Scientist: An arginine stands out on this face of the bacterial ribonuclease VapC, the one positively charged side chain in a site otherwise made of aspartates, serines and mostly nonpolar residues. The binder is a 73-residue helical minibinder.

The target sequence is: MTPDVNVLVAAFRPDHPRHLPARAWLDDAVIQAASGRASLMLLGTVVTGFLRISTNSKIFRETDPLQDLIDFVDSLLSCPGLQFQSQGATWANLRQVCLTQQASGNLITDAWIAAMVVQSGETLCTFDRDFTRLLPPGQLHLLKP

The starting binder is: QSLLDFESIESPLSVIEFAFGLLRRFVRRGRLTPALERQVMAFIERVKEIVARGPTPEDRAELRRRAAEIAAQ

Colleague: Every structure and outcome here is computed by a model that predicts structures, and no binding has been measured.

Scientist: The first mutation is K48R. Lys48, on the binder's second helix, lies against the target's Ser78 and Pro80. What happens?

Colleague: The design is predicted to bind more tightly and becomes the parent sequence, the base for further mutations. Arg48 keeps both contacts and adds a hydrogen bond to the backbone of target Ser78. Its broad guanidinium group probably reaches that backbone more easily than lysine's amine.

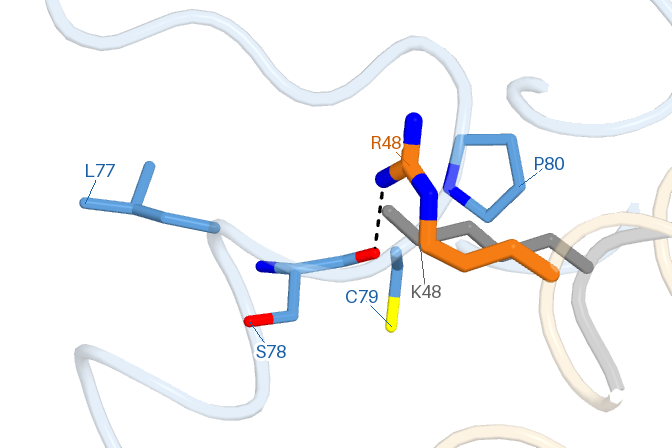
K48R near target Leu77, Ser78, Cys79 and Pro80, with the old side chain gray, the new one orange and target residues blue. In every panel, a dashed line is a polar contact in that particular model; a bond that most other predictions lack is treated as absent in the text.

Scientist: On the binder's first helix, Ser14 hydrogen-bonds to that target arginine, Arg23. What about S14E?

Colleague: Predicted affinity falls sharply, and the model cannot place the binder reliably. Glutamate might seem a natural partner for arginine, but the target's Asp27 is also nearby, so repulsion or crowding may outweigh the attraction.

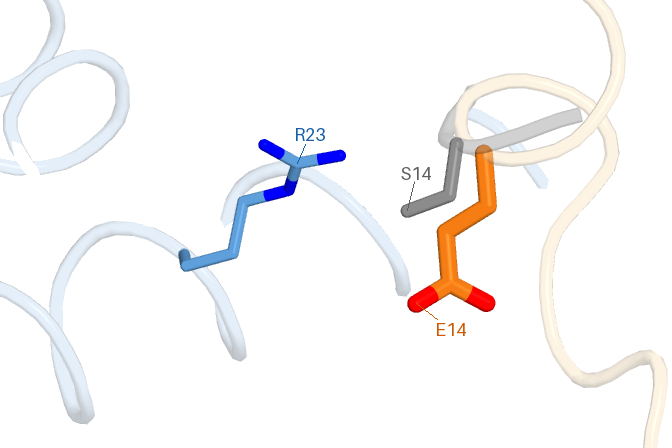
S14E beside target Arg23.

Scientist: How about F20Y with A68E? Binder Phe20 rests on target Asp74 and Ser75, while Ala68, on the third helix, has no lasting contact.

Colleague: The design scores about level with the parent sequence, and neither mutation is kept. Tyr20 retains the ring's contacts, also touches target Asp71 and hydrogen-bonds to Ser78. Binder Pro12 picks up target Val30, and binder Leu13 picks up Cys79. The contacts don't explain why these additions bring no gain.

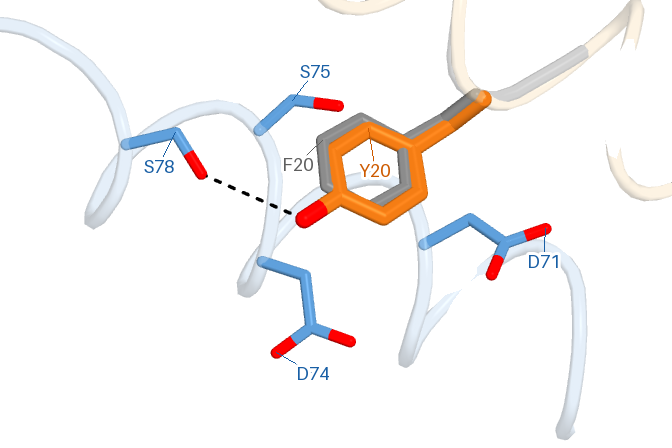
F20Y with target Asp71, Asp74, Ser75 and Ser78.

Scientist: Binder Arg24, further along the first helix, touches target Gln67 and forms a salt bridge with Asp71. What does R24M do?

Colleague: It scores far below the parent sequence, with no dependable binding arrangement. Methionine is long and flexible but uncharged, so the likely cost is leaving that aspartate without a polar partner.

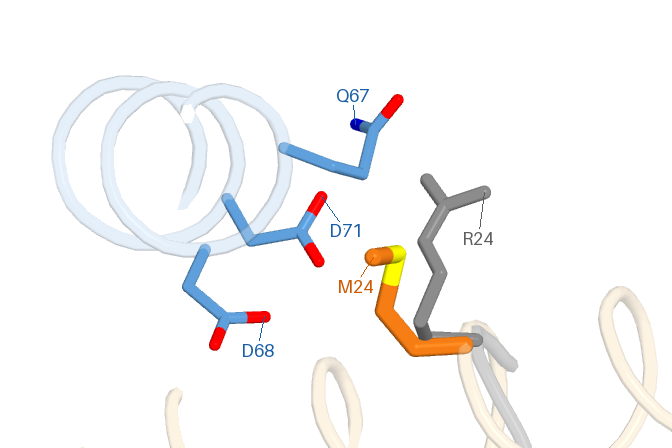
R24M overlaid on the parent's pose, near target Gln67, Asp68 and Asp71.

Scientist: Take L13V with E17Q, both on the first helix. Leu13 sits among the target's Arg23, Leu26, Ser75 and Leu76, and Glu17 makes a salt bridge to target Arg23 while touching Phe72.

Colleague: That design is predicted to bind much more weakly, and its position on the target is uncertain. Valine has less reach than leucine, and glutamine lacks the charge for a salt bridge. Either change could be responsible.

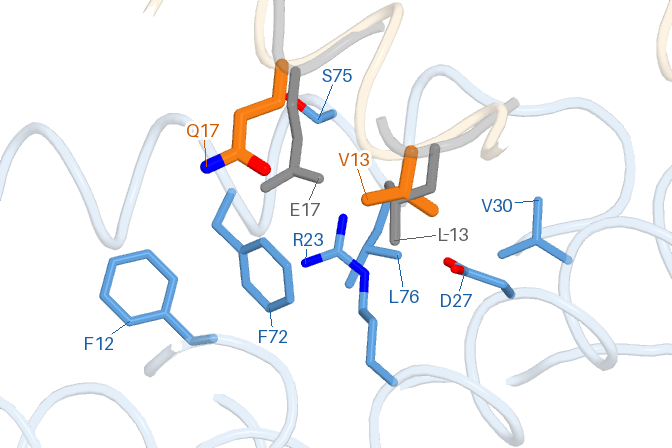
L13V and E17Q with target Phe12, Arg23, Asp27, Val30, Phe72, Ser75 and Leu76.

Scientist: And L13A with F20Y? That changes the same leucine and the binder ring lying on target Asp74 and Ser75.

Colleague: It is far inferior by the score, and no convincing complex emerges. Since Tyr20 is tolerated alongside A68E, suspicion falls on the alanine, though this pair alone cannot settle it.

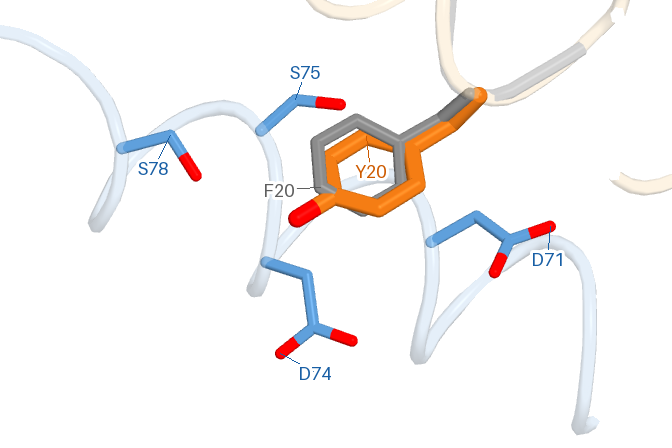
F20Y overlaid on the parent's pose, near target Asp71, Asp74, Ser75 and Ser78.

Scientist: Back at binder Arg24, with its contacts to target Gln67 and Asp71, what comes of R24S?

Colleague: Predicted affinity falls, though less than with methionine. Ser24 hydrogen-bonds to target Asp71, but the salt bridge and the Gln67 contact are gone. This suggests that the acidic spot prefers a positive charge, with a neutral hydrogen-bond donor as a partial substitute.

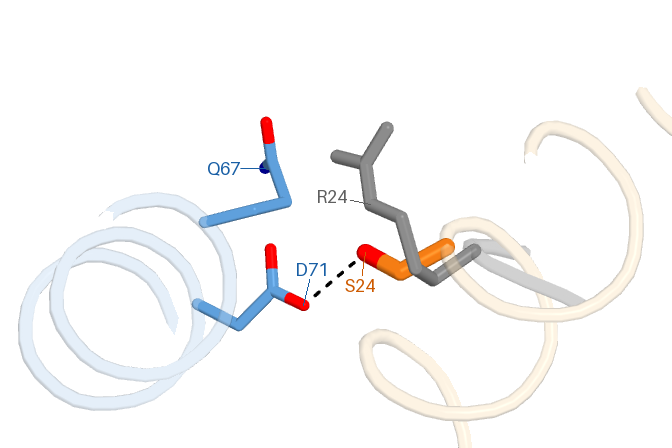
R24S with target Gln67 and Asp71.

Scientist: Consider L13Y with R48V. Leu13 nestles against target Leu26 and Leu76, and Arg48 touches target Pro80 and bonds to the Ser78 backbone.

Colleague: The design scores well below the parent sequence, a large drop, and the model finds no trustworthy placement. Tyrosine may be too large and polar for the leucine's niche, and valine's side chain cannot make arginine's hydrogen bond. Their shares of the loss cannot be separated.

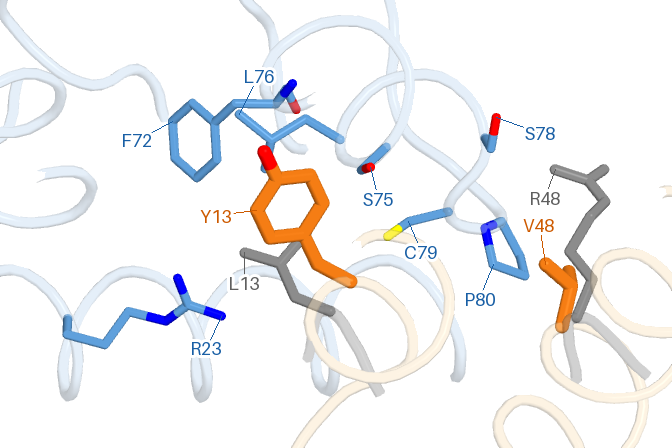
L13Y and R48V overlaid on the parent's pose, near target Arg23, Phe72, Ser75, Leu76, Ser78, Cys79 and Pro80.

Scientist: E17D keeps the charge of the binder glutamate that pairs with target Arg23 and touches Phe72. How does it fare?

Colleague: It is predicted to bind far more weakly, with no settled orientation. Aspartate is one methylene shorter, so charge alone appears insufficient. The side chain probably needs glutamate's length to reach the arginine while lying against the aromatic ring.

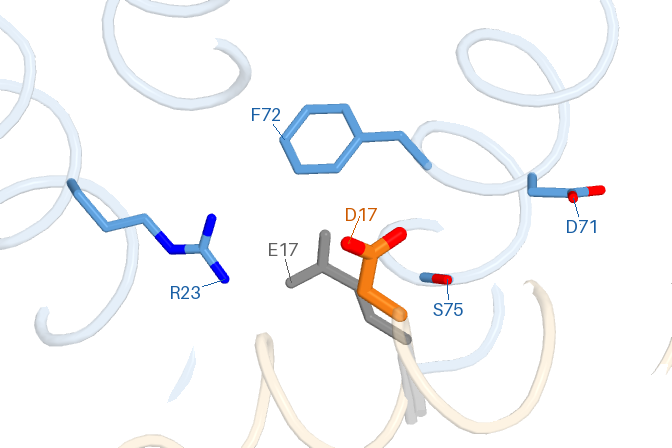
E17D with target Arg23, Asp71, Phe72 and Ser75.

Scientist: What about L13A alone, at the leucine touching target Arg23, Leu26, Ser75 and Leu76?

Colleague: Predicted affinity falls steeply, and the binder has no reliable docking position. So alanine here is enough for a large loss. Leucine spans two target helices, and a methyl group presumably leaves that nonpolar space unfilled.

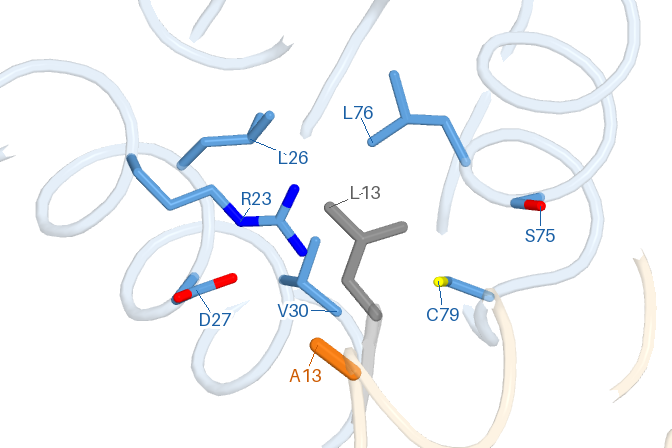
L13A overlaid on the parent's pose, among target Arg23, Leu26, Asp27, Val30, Ser75, Leu76 and Cys79.

Scientist: Next is I16H with E17F. Binder Ile16 lies against target Ser75, Ser78 and Cys79, and its neighbor Glu17 meets target Arg23 and Phe72.

Colleague: By the score, this design is greatly inferior, and its contacts are too uncertain to read. Histidine puts a polar ring where a compact hydrocarbon fits, and phenylalanine cannot form the salt bridge. Both may contribute.

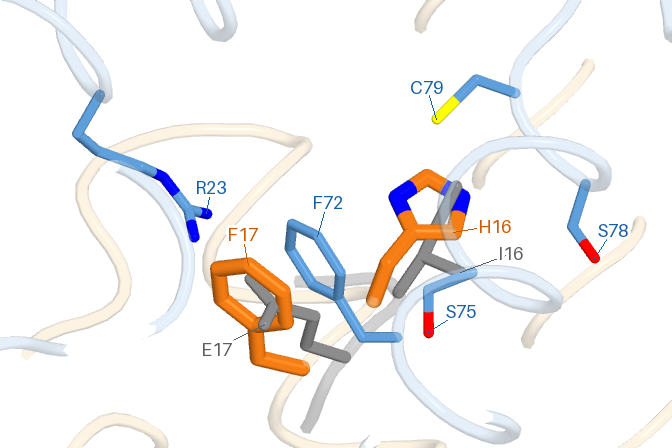
I16H and E17F overlaid on the parent's pose, near target Arg23, Phe72, Ser75, Ser78 and Cys79.

Scientist: And I16V with E17D, at those same two positions with the same target partners?

Colleague: It also scores far below the parent sequence, without a well-defined complex. Each side chain loses a carbon. E17D causes a large drop by itself, so this says little about valine at binder position 16.

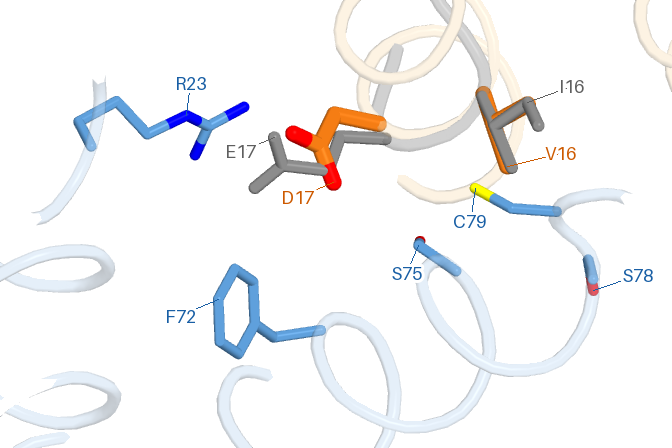
E17D and I16V overlaid on the parent's pose, near target Arg23, Phe72, Ser75, Ser78 and Cys79.

Scientist: What of S14P with I44V? Ser14 has its hydrogen bond to target Arg23, and Ile44, on the binder's second helix, only grazes target Ser78.

Colleague: Predicted affinity is essentially unchanged, and the parent sequence stays. Pro14 just brushes target Arg23 and Asp27, and Val44 still grazes Ser78. Binder Ser11 trades target Asp27, hydrogen bond included, for Ile31, while binder Pro12 moves from Ile31 to Val30 and Cys79. The Ser14 hydrogen bond therefore looks dispensable. Proline probably fits because it is compact, uncharged and near the start of the helix, where it disturbs the backbone least.

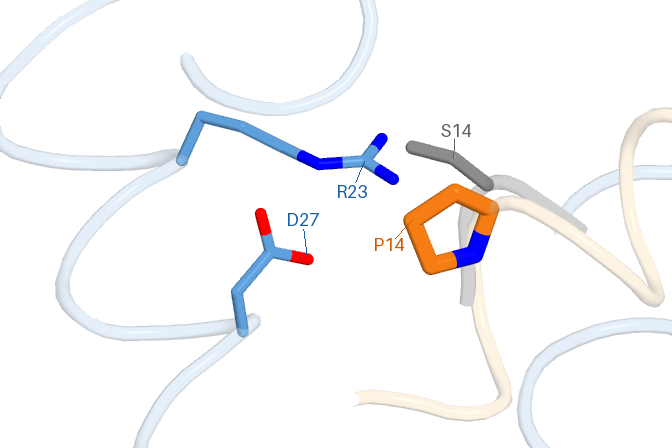
S14P with target Arg23 and Asp27.

Scientist: In the parent sequence, Pro12 begins the first helix and touches target Ile31. What does P12W do?

Colleague: Binding is predicted to be much weaker, and the model cannot seat the binder with confidence. Tryptophan's double ring may be too bulky to let this end of the helix approach the target.

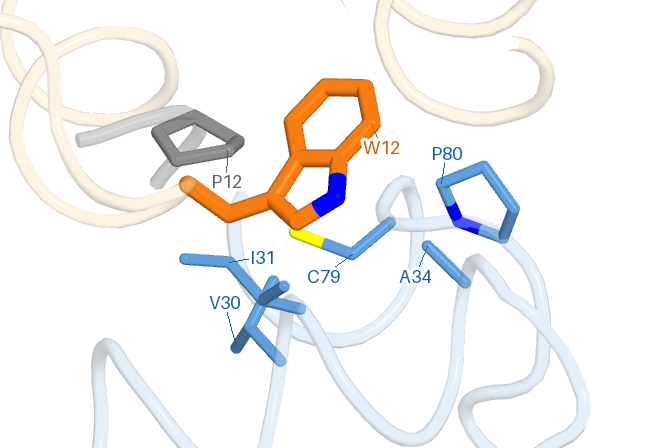
P12W overlaid on the parent's pose, near target Val30, Ile31, Ala34, Cys79 and Pro80.

Scientist: And I44N, at the binder isoleucine that skims target Ser78?

Colleague: The design scores far below the parent sequence and has no clear binding mode. So slight a contact doesn't explain that. With valine tolerated here, a plausible reading is that the position supports the binder's own hydrophobic core, which polar asparagine would unsettle.

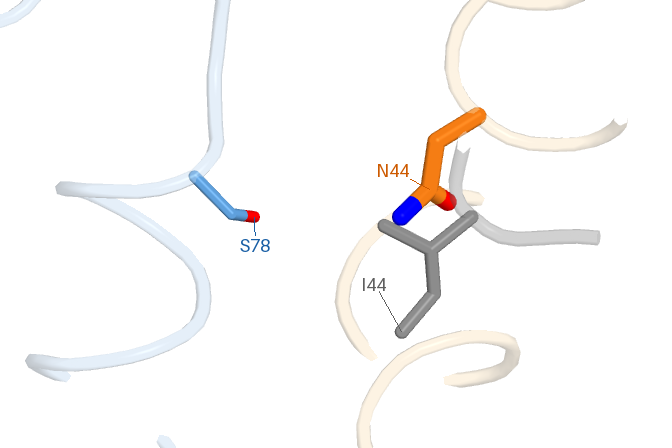
I44N beside target Ser78.

Scientist: Now V27R with V51F. On the binder's first helix, Val27 has no persistent target contact, and on its second, Val51 only just reaches target Ala34.

Colleague: Predicted affinity rises greatly, and both mutations join K48R in the new parent sequence. Arg27 makes no stable contact either, and Phe51 lightly touches target Ala34 and Pro80. Elsewhere, binder Glu10 and Ser11 gain target Ile31, binder Pro12 shifts from Ile31 to Val30, and binder Arg24 loses Gln67.

The new residues' own contacts hardly account for the gain. The larger ring may adjust how the binder sits, and arginine may suit an exposed position or the site's overall negative charge, but neither mutation can be credited alone.

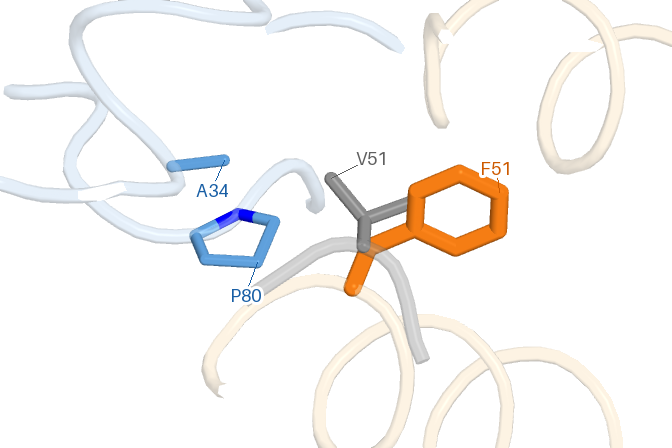
V51F with target Ala34 and Pro80.

Scientist: From that parent sequence, what about P12A with I70L? Pro12 now lies against target Val30, Cys79 and Pro80, and Ile70, on the binder's third helix, has no regular contact.

Colleague: This design is inferior by the score and is not kept. Ala12 only skims those three target residues, and binder Leu13 loses target Val30. Proline's rigid ring probably fills the space better, though an effect of I70L cannot be excluded.

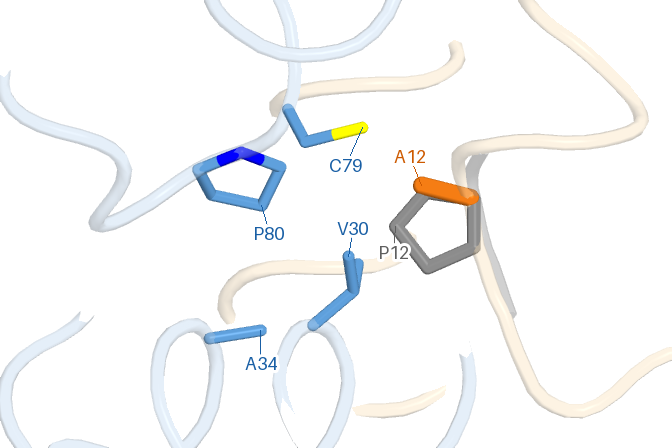
P12A with target Val30, Ala34, Cys79 and Pro80.

Scientist: How does L13A with F20Y fare in this background? Leu13 now touches target Arg23, Leu26, Val30, Ser75, Leu76 and Cys79, and Phe20 touches target Asp71, Asp74 and Ser75.

Colleague: It is predicted to bind far more weakly, again without a credible placement. The improved parent sequence apparently cannot compensate, and the earlier result for L13A alone makes the missing leucine the likelier cause.

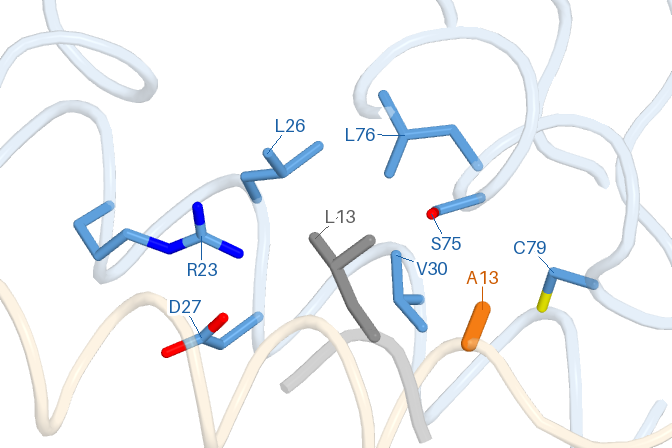
L13A among target Arg23, Leu26, Asp27, Val30, Ser75, Leu76 and Cys79.

Scientist: Which design comes out best overall?

Colleague: The one carrying K48R, V27R and V51F, which is far superior to the starting binder by the score and has a confidently predicted interface.

Its sequence is: QSLLDFESIESPLSVIEFAFGLLRRFRRRGRLTPALERQVMAFIERVREIFARGPTPEDRAELRRRAAEIAAQ

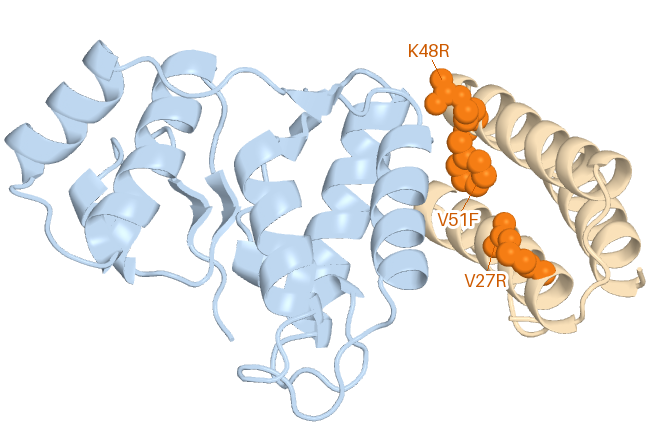
The whole final complex, with the target pale blue, the binder pale orange and the side chains changed by V27R, K48R and V51F as orange spheres.

Scientist: So what does this target want from a binder?

Colleague: The predictions favor a first helix that combines close nonpolar packing with well-placed charges. Binder Leu13 fills the space by target Leu26, Val30 and Leu76, with compact Pro12 beside it. Ile16 and the ring at position 20 extend the packing, though neither is varied alone, and tyrosine appears acceptable at 20. Binder Glu17 supplies a full-length acid for target Arg23, while binder Arg24 pairs with target Asp68 and Asp71. From the second helix, Arg48 bonds to the backbone of target Ser78. Binder Arg27 and Phe51 are favored as a pair.

The predictions disfavor shrinking or enlarging binder Leu13, shortening Glu17 and removing the charge from either salt-bridging side chain, although some of that evidence comes from paired mutations. They also argue against great bulk at binder position 12, glutamate at 14 and a polar residue at 44, which seems best kept hydrophobic even though it scarcely meets the target.